The binder covers a largely hydrophobic patch of β-strands and adjoining loops, with a few polar and charged side chains among them. This surface belongs to an ATP synthase F1 complex delta/epsilon subunit N-terminal domain-containing protein from unclassified Candidatus Saccharibacteria, and the sequence used may be just one domain of it.

Target: MRVKIYAPFSIYFDGPADSVSATNDTGPFDILPRHKNFISLLKPGKVTVRRAGQKDFSMHVNQAVMHVKSDRVTVFLDV

Starting nanobody (VHH): QVQLQESGGGLVQAGGSLRLSCAASGNISLIGLMGWYRQAPGKEREFVAAIFSDGSTVYADSVKGRFTISRDNAKNTVYLQMNSLKPEDTAVYYCASDFRIYWGQGTQVTVSS

Predicted complex (target, then binder):
């Protein structure tokens, strides 16, 4: 699974991952490898990217859009 | 370089409908995500809706069920169909491209009670 987190003119994460955790209007959720197609508006909160054997990457996001397709997760920050 | 031009704004009574258009020109191969944003006087610009090149869509909670975003790739145009309009929908509506690098000049929507 590949994850990219970015805003206009800035990339905050770009790399392989084992999971992504975030929060939307239904609450906290996780994206695992080969997840079905999914698009969601994220609520303000923490986004966490996990990789086995490495420290978690975390950041606080405001409102964002997450797009999941073809084993790729893209988070468009600050919408 | 991409240019975006909004149209279709106007004055409408509460409960009415409008359809906004955003025509894209220039190097349109750079466009993967198109979105609509709005800004009311004295407020920050807020997200309304977005459409991806694969046709998937996402909406702000305040407009879900009332607004529909769509695209016509043959015309390089994105639309916002706004139904059941409320006075709180009054704002300047902006179209924006990938990463909000390219913005239109805005079109005024005014909803009277």
């Amino acid at each position: 699974m590949r994850v990219k987190i970015y805003a206009p003119f800035s990339i905050y994460f770009d790399g392989p991952a084992d999971s992504v955790s975030a929060t939307n209007d239904t609450g906290p959720f996780d994206i695992l490898p080969r997840h079905k197609n999914f698009i969601s508006l994220l609520k303000p909160g923490k986004v966490t990217v996990r990789r086995a054997g490495q420290k978690d990457f975390s950041m606080h996001v405001n409102q964002a859009v997450m797009h999941v397709k073809s084993d790729r997760v893209t988070v468009f920050l600050d919408v | 370089q991409v240019q975006l031009q909004e149209s279709g704004g106007g004055l409408v009574q509460a409960g009415g409908s409008l359809r906004l258009s955003c025509a894209a020109s220039g190097n349109i191969s750079l466009i993967g995500l198109m979105g609509w944003y709005r800004q009311a006087p004295g407020k920050e610009r807020e997200f309304v809706a977005a459409i991806f090149s694969d046709g998937s869509t996402v909406y702000a909670d305040s407009v879900k069920g009332r607004f529909t975003i769509s695209r016509d790739n043959a015309k390089n145009t994105v639309y916002l169909q706004m139904n059941s309009l409320k006075p709180e929908d009054t704002a300047v509506y902006y179209c924006a491209s990938d990463f909000r690098i390219y913005w239109g000049q805005g079109t005024q929507v005014t909803v009277s009670s």

The structures and binding effects described here may be plausible, but all are computed and none is measured. Residues are numbered sequentially along each chain, not by an antibody scheme. Each variant is compared with the parent, the best design so far, and its changes are carried forward only if it ranks better.

## Variant 1: R100Y/I101L

In the binder's CDR3, R100 lies against target P8 and V79 and hydrogen-bonds to the backbone of L77, while I101 touches target F9. What do tyrosine and leucine do here?

Result: The variant ranks worse and cannot be placed reliably on the target. Losing arginine's backbone bond may contribute, but the two changes cannot be separated.

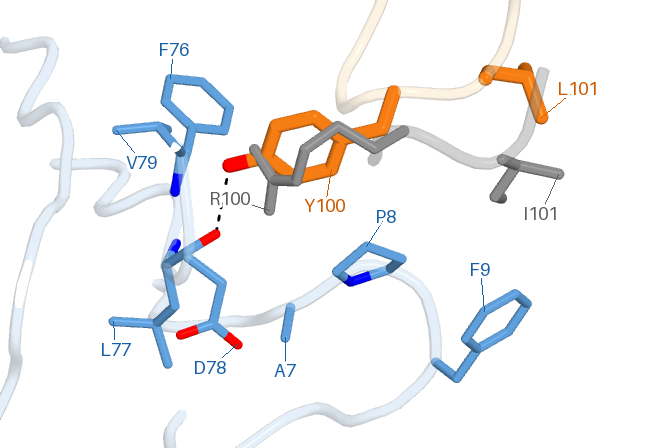
R100Y/I101L near target P8, F9, L77 and V79, with old side chains gray, new ones orange and target residues blue. These views use one predicted model apiece and draw its polar contacts as dashes; the text goes by what most predictions agree on, which may be fewer bonds.

## Variant 2: V58I/R100S

V58, in CDR2, sits among target I39, L41 and V65. How does a slightly larger side chain fare there, with serine replacing R100 and its reach to the L77 backbone?

Result: The modelled interaction gets weaker, and the binding position is uncertain. Serine is probably too short to stand in for arginine, and isoleucine may crowd its neighbours.

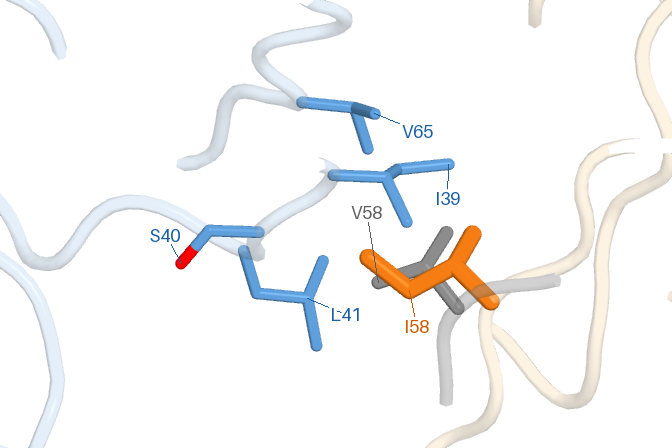
V58I beside target I39, S40, L41 and V65.

## Variant 3: D54L/S56R

Binder D54 and S56, both in CDR2, hydrogen-bond to target H67. D54 also forms a salt bridge with K69, and S56 touches I39. Do leucine and arginine suit this spot?

Result: This pair ranks far worse, with no dependable model of the complex. Leucine cannot make aspartate's polar bonds, and arginine brings positive charge near K69. Either could be costly.

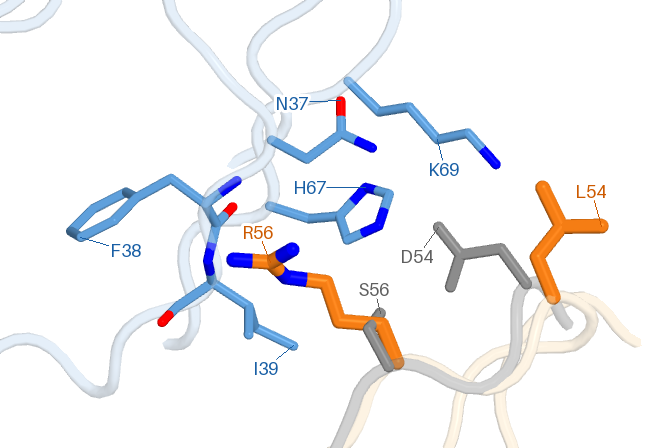
D54L/S56R laid onto the parent's pose, near target I39, H67 and K69.

## Variant 4: F52Q/R100W

F52, in CDR2, rests against target I39, V65, H67 and F76. What follows when it becomes glutamine and R100, beside target P8 and V79, becomes tryptophan?

Result: The modelled interaction is much weaker and its geometry unresolved. A polar amide seems a poor match for the oily surroundings of position 52, though the bulky tryptophan may share the blame.

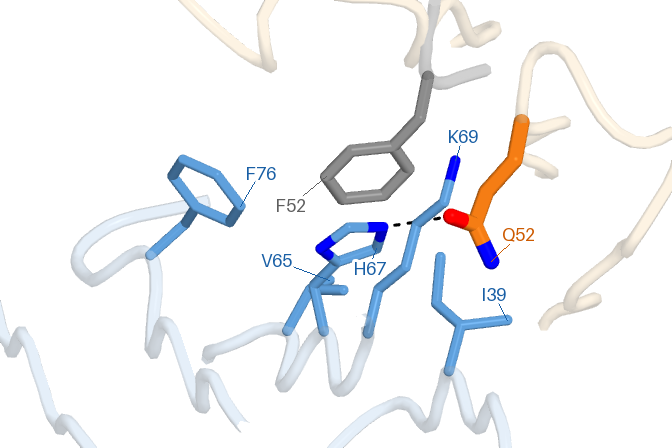
F52Q among target I39, V65, H67, K69 and F76.

## Variant 5: D54N/R100I

Asparagine keeps the size of D54, the partner of target H67 and K69, but drops its charge. Isoleucine removes the group with which R100 bonds to target L77. How do they compare with the parent?

Result: They rank far worse, and no pose can be trusted. The loss of the salt bridge, the backbone bond or both is a likely reason.

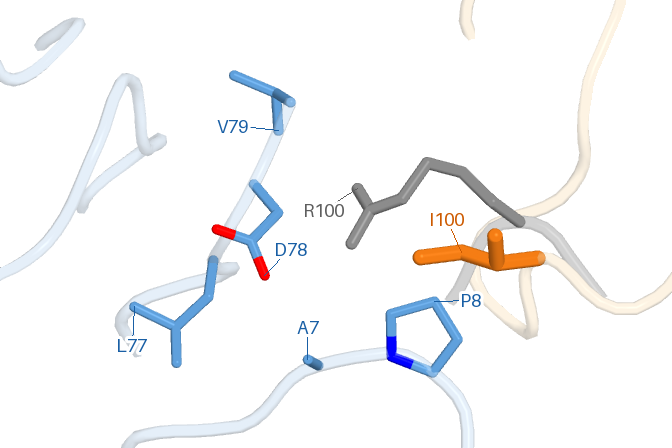
R100I laid onto the parent's pose, near target P8, L77 and V79.

## Variant 6: L33R/F52I

L33, in CDR1, touches target F76, as does F52, which also meets I39, V65 and H67. What is the effect of arginine at 33 and a smaller hydrophobic residue at 52?

Result: The ranking is far worse, with the binder's placement in doubt. Burying a charge beside F76 would be unfavorable, but this variant alone cannot single out either change.

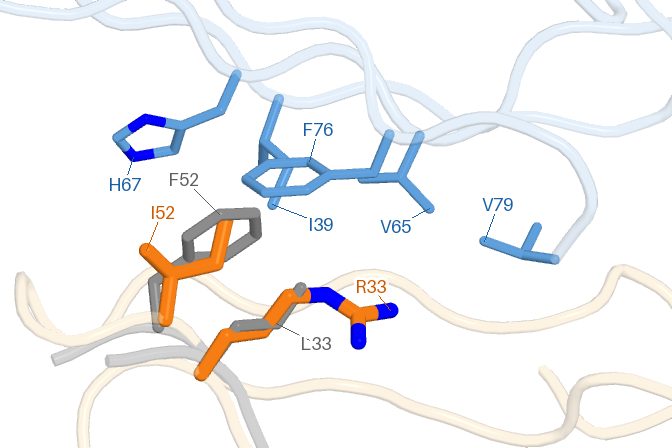
L33R/F52I laid onto the parent's pose, near target I39, V65, H67 and F76.

## Variant 7: F52Y/I101M

Tyrosine adds a hydroxyl to F52, between target I39, V65, H67 and F76. Methionine makes I101, next to target F9, more flexible. How much do these modest changes matter?

Result: The modelled interaction gets much weaker, and no convincing complex emerges. The hydroxyl may lack room or a bonding partner, while methionine's part is unknown.

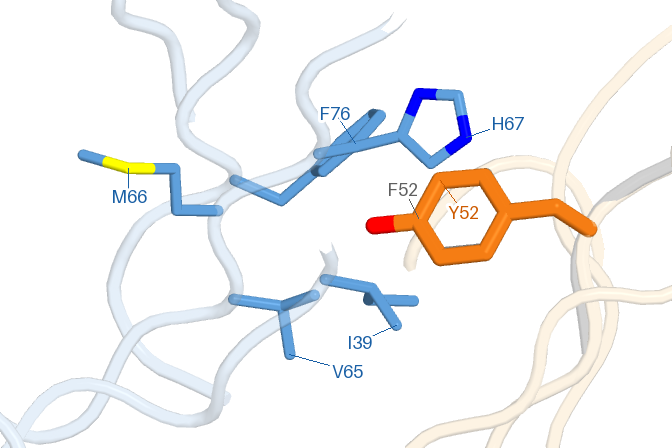
F52Y laid onto the parent's pose, near target I39, V65, H67 and F76.

## Variant 8: L33I/F52I

L33 and F52 share contact with target F76, and F52 also covers I39, V65 and H67. What happens with isoleucine at both?

Result: The variant ranks better and becomes the parent. I33 reaches V65 as well as F76, while I52 keeps I39, H67 and F76. Elsewhere, binder I101 gains target P8, D54 loses its packing against K69 but keeps the salt bridge, and R100 loses its bond to L77.

Only position 33 differs from variant 6, so isoleucine is clearly preferred to arginine there, probably because its neighbours are nonpolar.

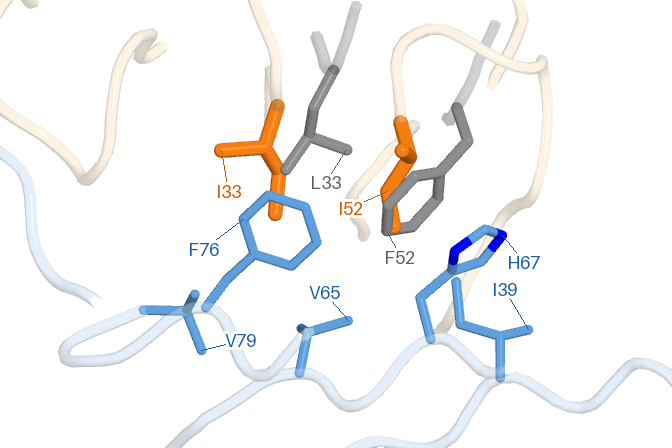
L33I/F52I against target I39, V65, H67 and F76.

## Variant 9: S56A/F99M

Binder S56 hydrogen-bonds to target H67, and F99, in CDR3, lies across Y6, A7, P8 and F76. What comes of removing the hydroxyl and trading the ring for methionine?

Result: The modelled interaction gets stronger, and both changes are kept. A56 touches I39 instead of bonding to H67, so that bond appears dispensable. M99 meets the same residues as phenylalanine did. Its flexible chain may fit them more comfortably, but the contacts do not show which change helps.

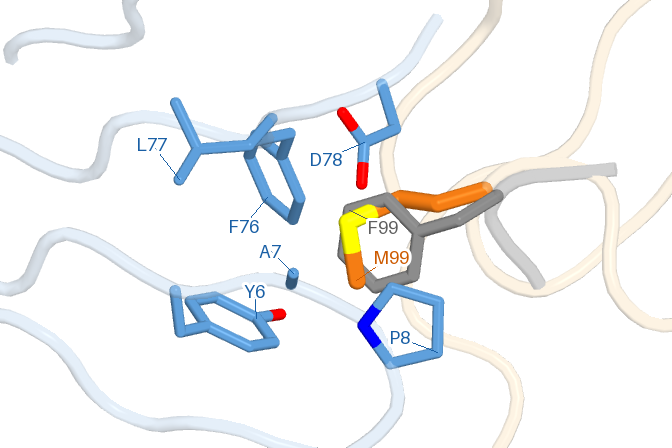
F99M beside target Y6, A7, P8 and F76.

## Variant 10: R100Y/I101L

In this parent, R100 bonds to the backbone of target D78 and touches V79, and I101 contacts P8 and F9. How does the pair from variant 1 behave in the new setting?

Result: It ranks far worse. The binder shifts, Y100 only grazes P8, and L101 keeps P8 but loses F9. Binder I33 trades V65 for H67, I52 leaves F76, and D54 loses its bond to H67. Arginine's hold on the target's C-terminal backbone may help keep the whole interface aligned.

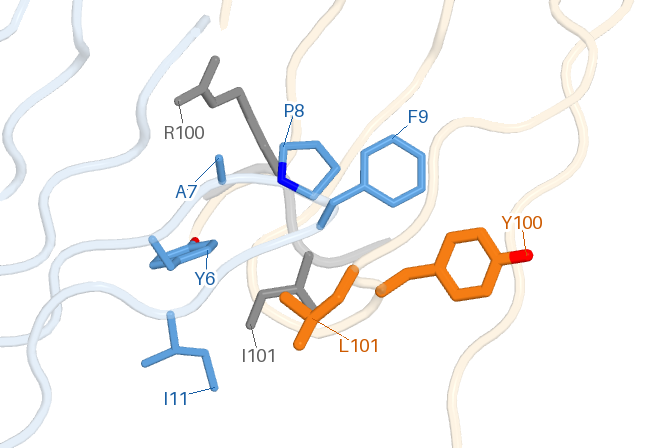
R100Y/I101L with the parent laid onto the variant's pose, near target Y6, P8 and F9.

## Variant 11: G32I/I101L

G32, in CDR1, has no side chain and scarcely meets target F76. I101 sits against target P8 and F9. What do isoleucine at 32 and leucine at 101 bring?

Result: The design ranks better and takes over as parent. I32 now rests on F76, and L101 retains P8 and F9. The added hydrophobic contact is the likelier source of the gain. Since leucine is tolerated here, R100Y becomes the main suspect in variants 1 and 10.

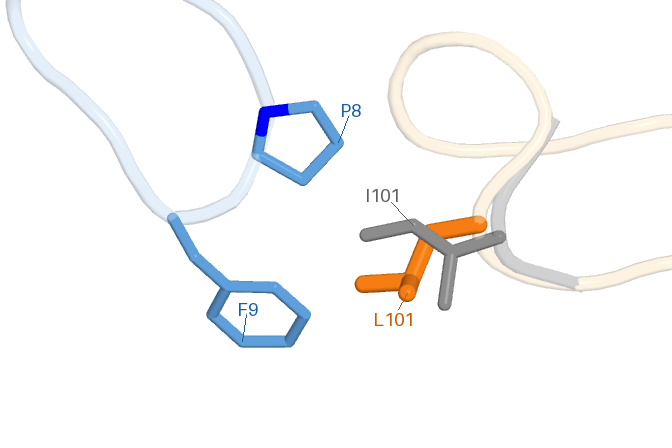
I101L beside target P8 and F9.

## Variant 12: I33F/V58Y

Binder I33 now touches target F76, while V58 nestles among I39, S40, L41 and V65. How do aromatic rings fare at both positions?

Result: The modelled interaction becomes much weaker, with no reliable pose. Tyrosine may be too large for the space valine fills, which would agree with variant 2. Phenylalanine's effect is not isolated.

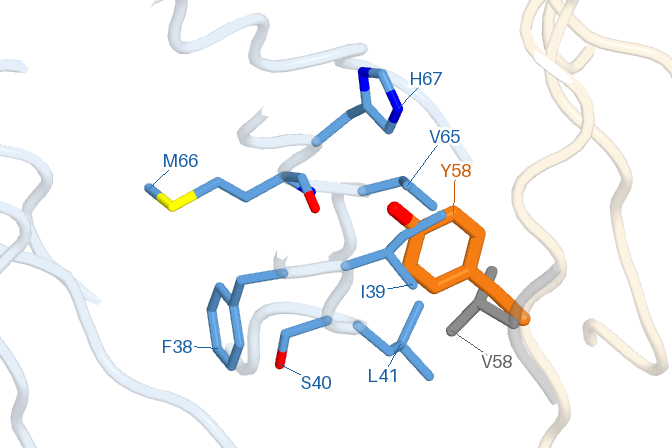
V58Y laid onto the parent's pose, near target I39, S40, L41 and V65.

## Variant 13: A56G/R100Q

Binder A56 touches target I39, and R100 lies against D78 and bonds to its backbone. What happens without the methyl group at 56 and the charge at 100?

Result: The variant ranks worse. G56 has almost no contact with I39, although Q100 bonds to the backbones of D78 and V79. Backbone bonding alone therefore does not secure the ranking. The lost methyl may matter, as may arginine's charge near the acidic end of the target.

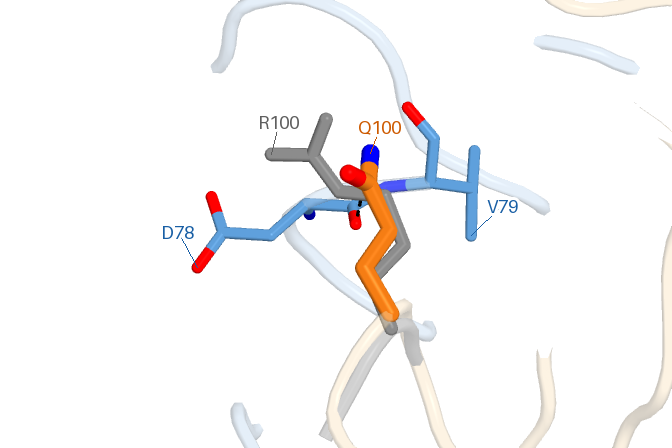
R100Q beside target D78 and V79.

## Variant 14: I33W/T57A

I33 contacts target F76, while T57, in CDR2, only brushes I39. What is the outcome of a much larger residue at 33 and a smaller one at 57?

Result: A stronger modelled interaction makes this the new parent. W33 spans V65, F76 and V79, whereas A57 stays marginal to I39. The broad indole ring probably supplies the gain by covering more hydrophobic surface. Position 33 can evidently hold an aromatic residue, which points toward V58Y as the trouble in variant 12.

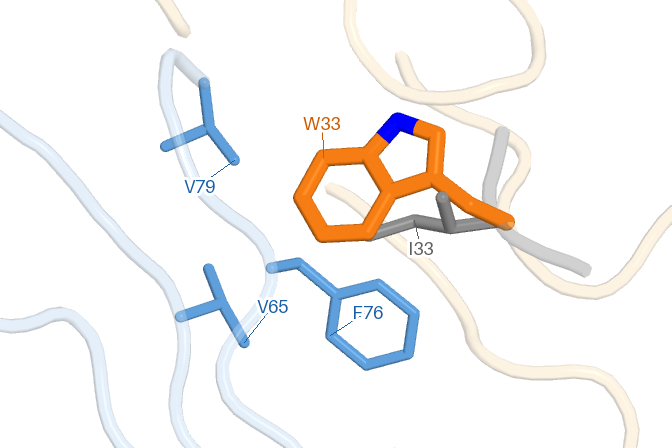
I33W against target V65, F76 and V79.

## Variant 15: D54L/D98T

Binder D54 still bonds to target H67 and pairs with K69. D98, in CDR3, makes only glancing contact with P8. What does replacing both acids do?

Result: The design ranks far worse and finds no well-defined position. As in variants 3 and 5, losing the carboxylate at 54 is a plausible cause, though D98 could also help shape its own loop.

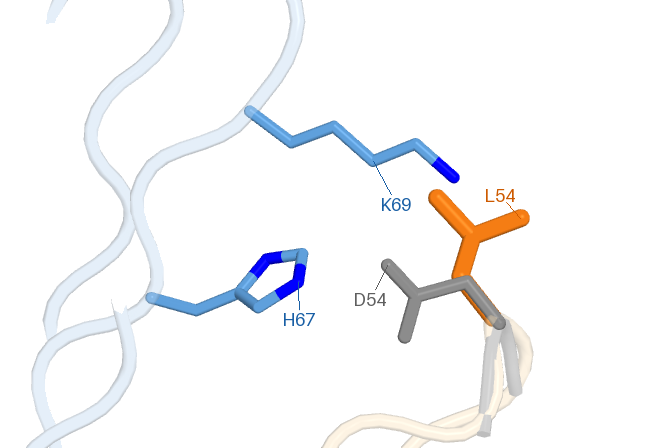
D54L laid onto the parent's pose, near target H67 and K69.

## Variant 16: I52R/V58L

I52 meets target I39, H67 and F76, and V58 meets I39, S40, L41 and V65. How do arginine and leucine fit these CDR2 sites?

Result: The modelled interaction is far weaker, and the arrangement is uncertain. Arginine would put a charge on a mostly nonpolar surface near target K69, and leucine may overfill valine's niche.

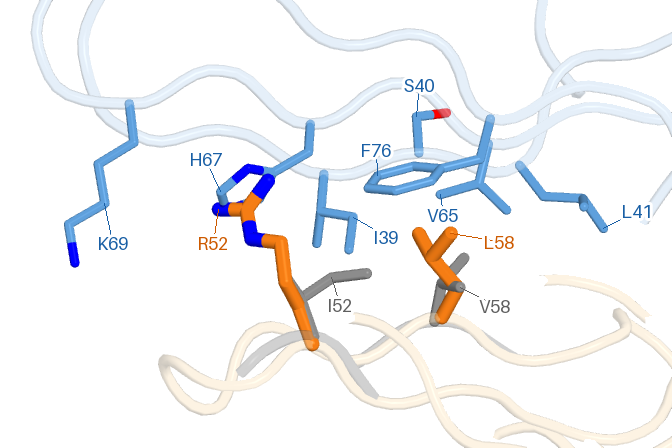
I52R/V58L laid onto the parent's pose, near target I39, L41, V65, H67 and F76.

## Variant 17: I32W/D54W

Binder I32 leans on target F76, and D54 engages H67 and K69. What does tryptophan do in both places?

Result: The variant ranks far worse, without a credible pose. It again gives up the salt bridge to K69, and two large rings may be hard to accommodate. Their separate effects are unknown.

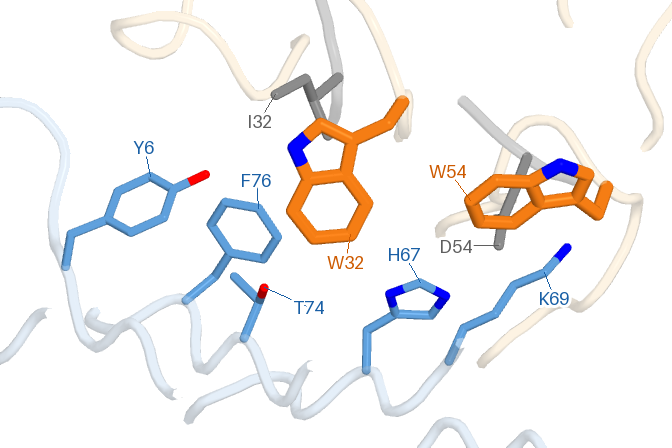
I32W/D54W laid onto the parent's pose, near target H67, K69 and F76.

## What the target wants

The best design overall is variant 14, which carries G32I/L33W/F52I/S56A/T57A/F99M/I101L relative to the start. It ranks far better than the starting nanobody, and its interface is predicted with confidence.

Final design: QVQLQESGGGLVQAGGSLRLSCAASGNISLIIWMGWYRQAPGKEREFVAAIISDGAAVYADSVKGRFTISRDNAKNTVYLQMNSLKPEDTAVYYCASDMRLYWGQGTQVTVSS

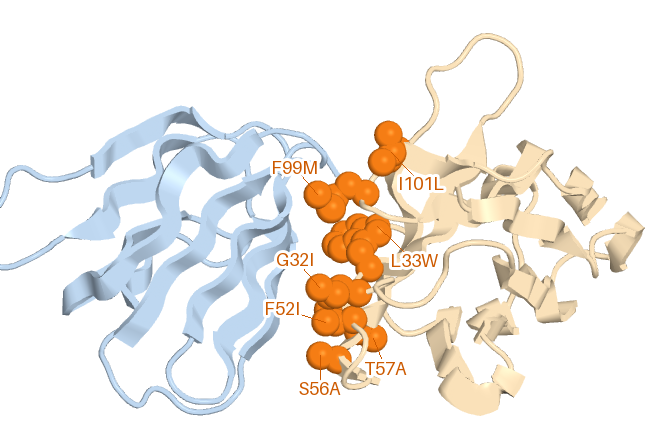
The final complex, with the target pale blue, the binder pale orange and side chains that differ from the start as orange spheres.

The predictions favor hydrophobic cover centred on target F76, supplied by binder I32, W33, I52 and M99. Position 33 accepts a large ring that also reaches V65 and V79. Around target I39 they favor compact nonpolar residues: isoleucine at 52, alanine at 56 and valine at 58. Methionine at 99 and leucine at 101 suit the stretch from target Y6 to F9.

Among polar residues, they favor keeping D54 for target H67 and K69, and R100 for the C-terminal backbone. The binder's framework also takes part, though it was never varied: Y37 touches target V79, F47 touches L41, and D61 and K64 form salt bridges with K43 and D25, respectively, although D61 also lies near the like-charged D25.

Every variant that replaces D54 or R100, enlarges V58, or puts arginine at 33 or a polar group at 52 ranks worse. Because changes always came in pairs, most of these warnings are inferences, but the predictions favor avoiding all of them.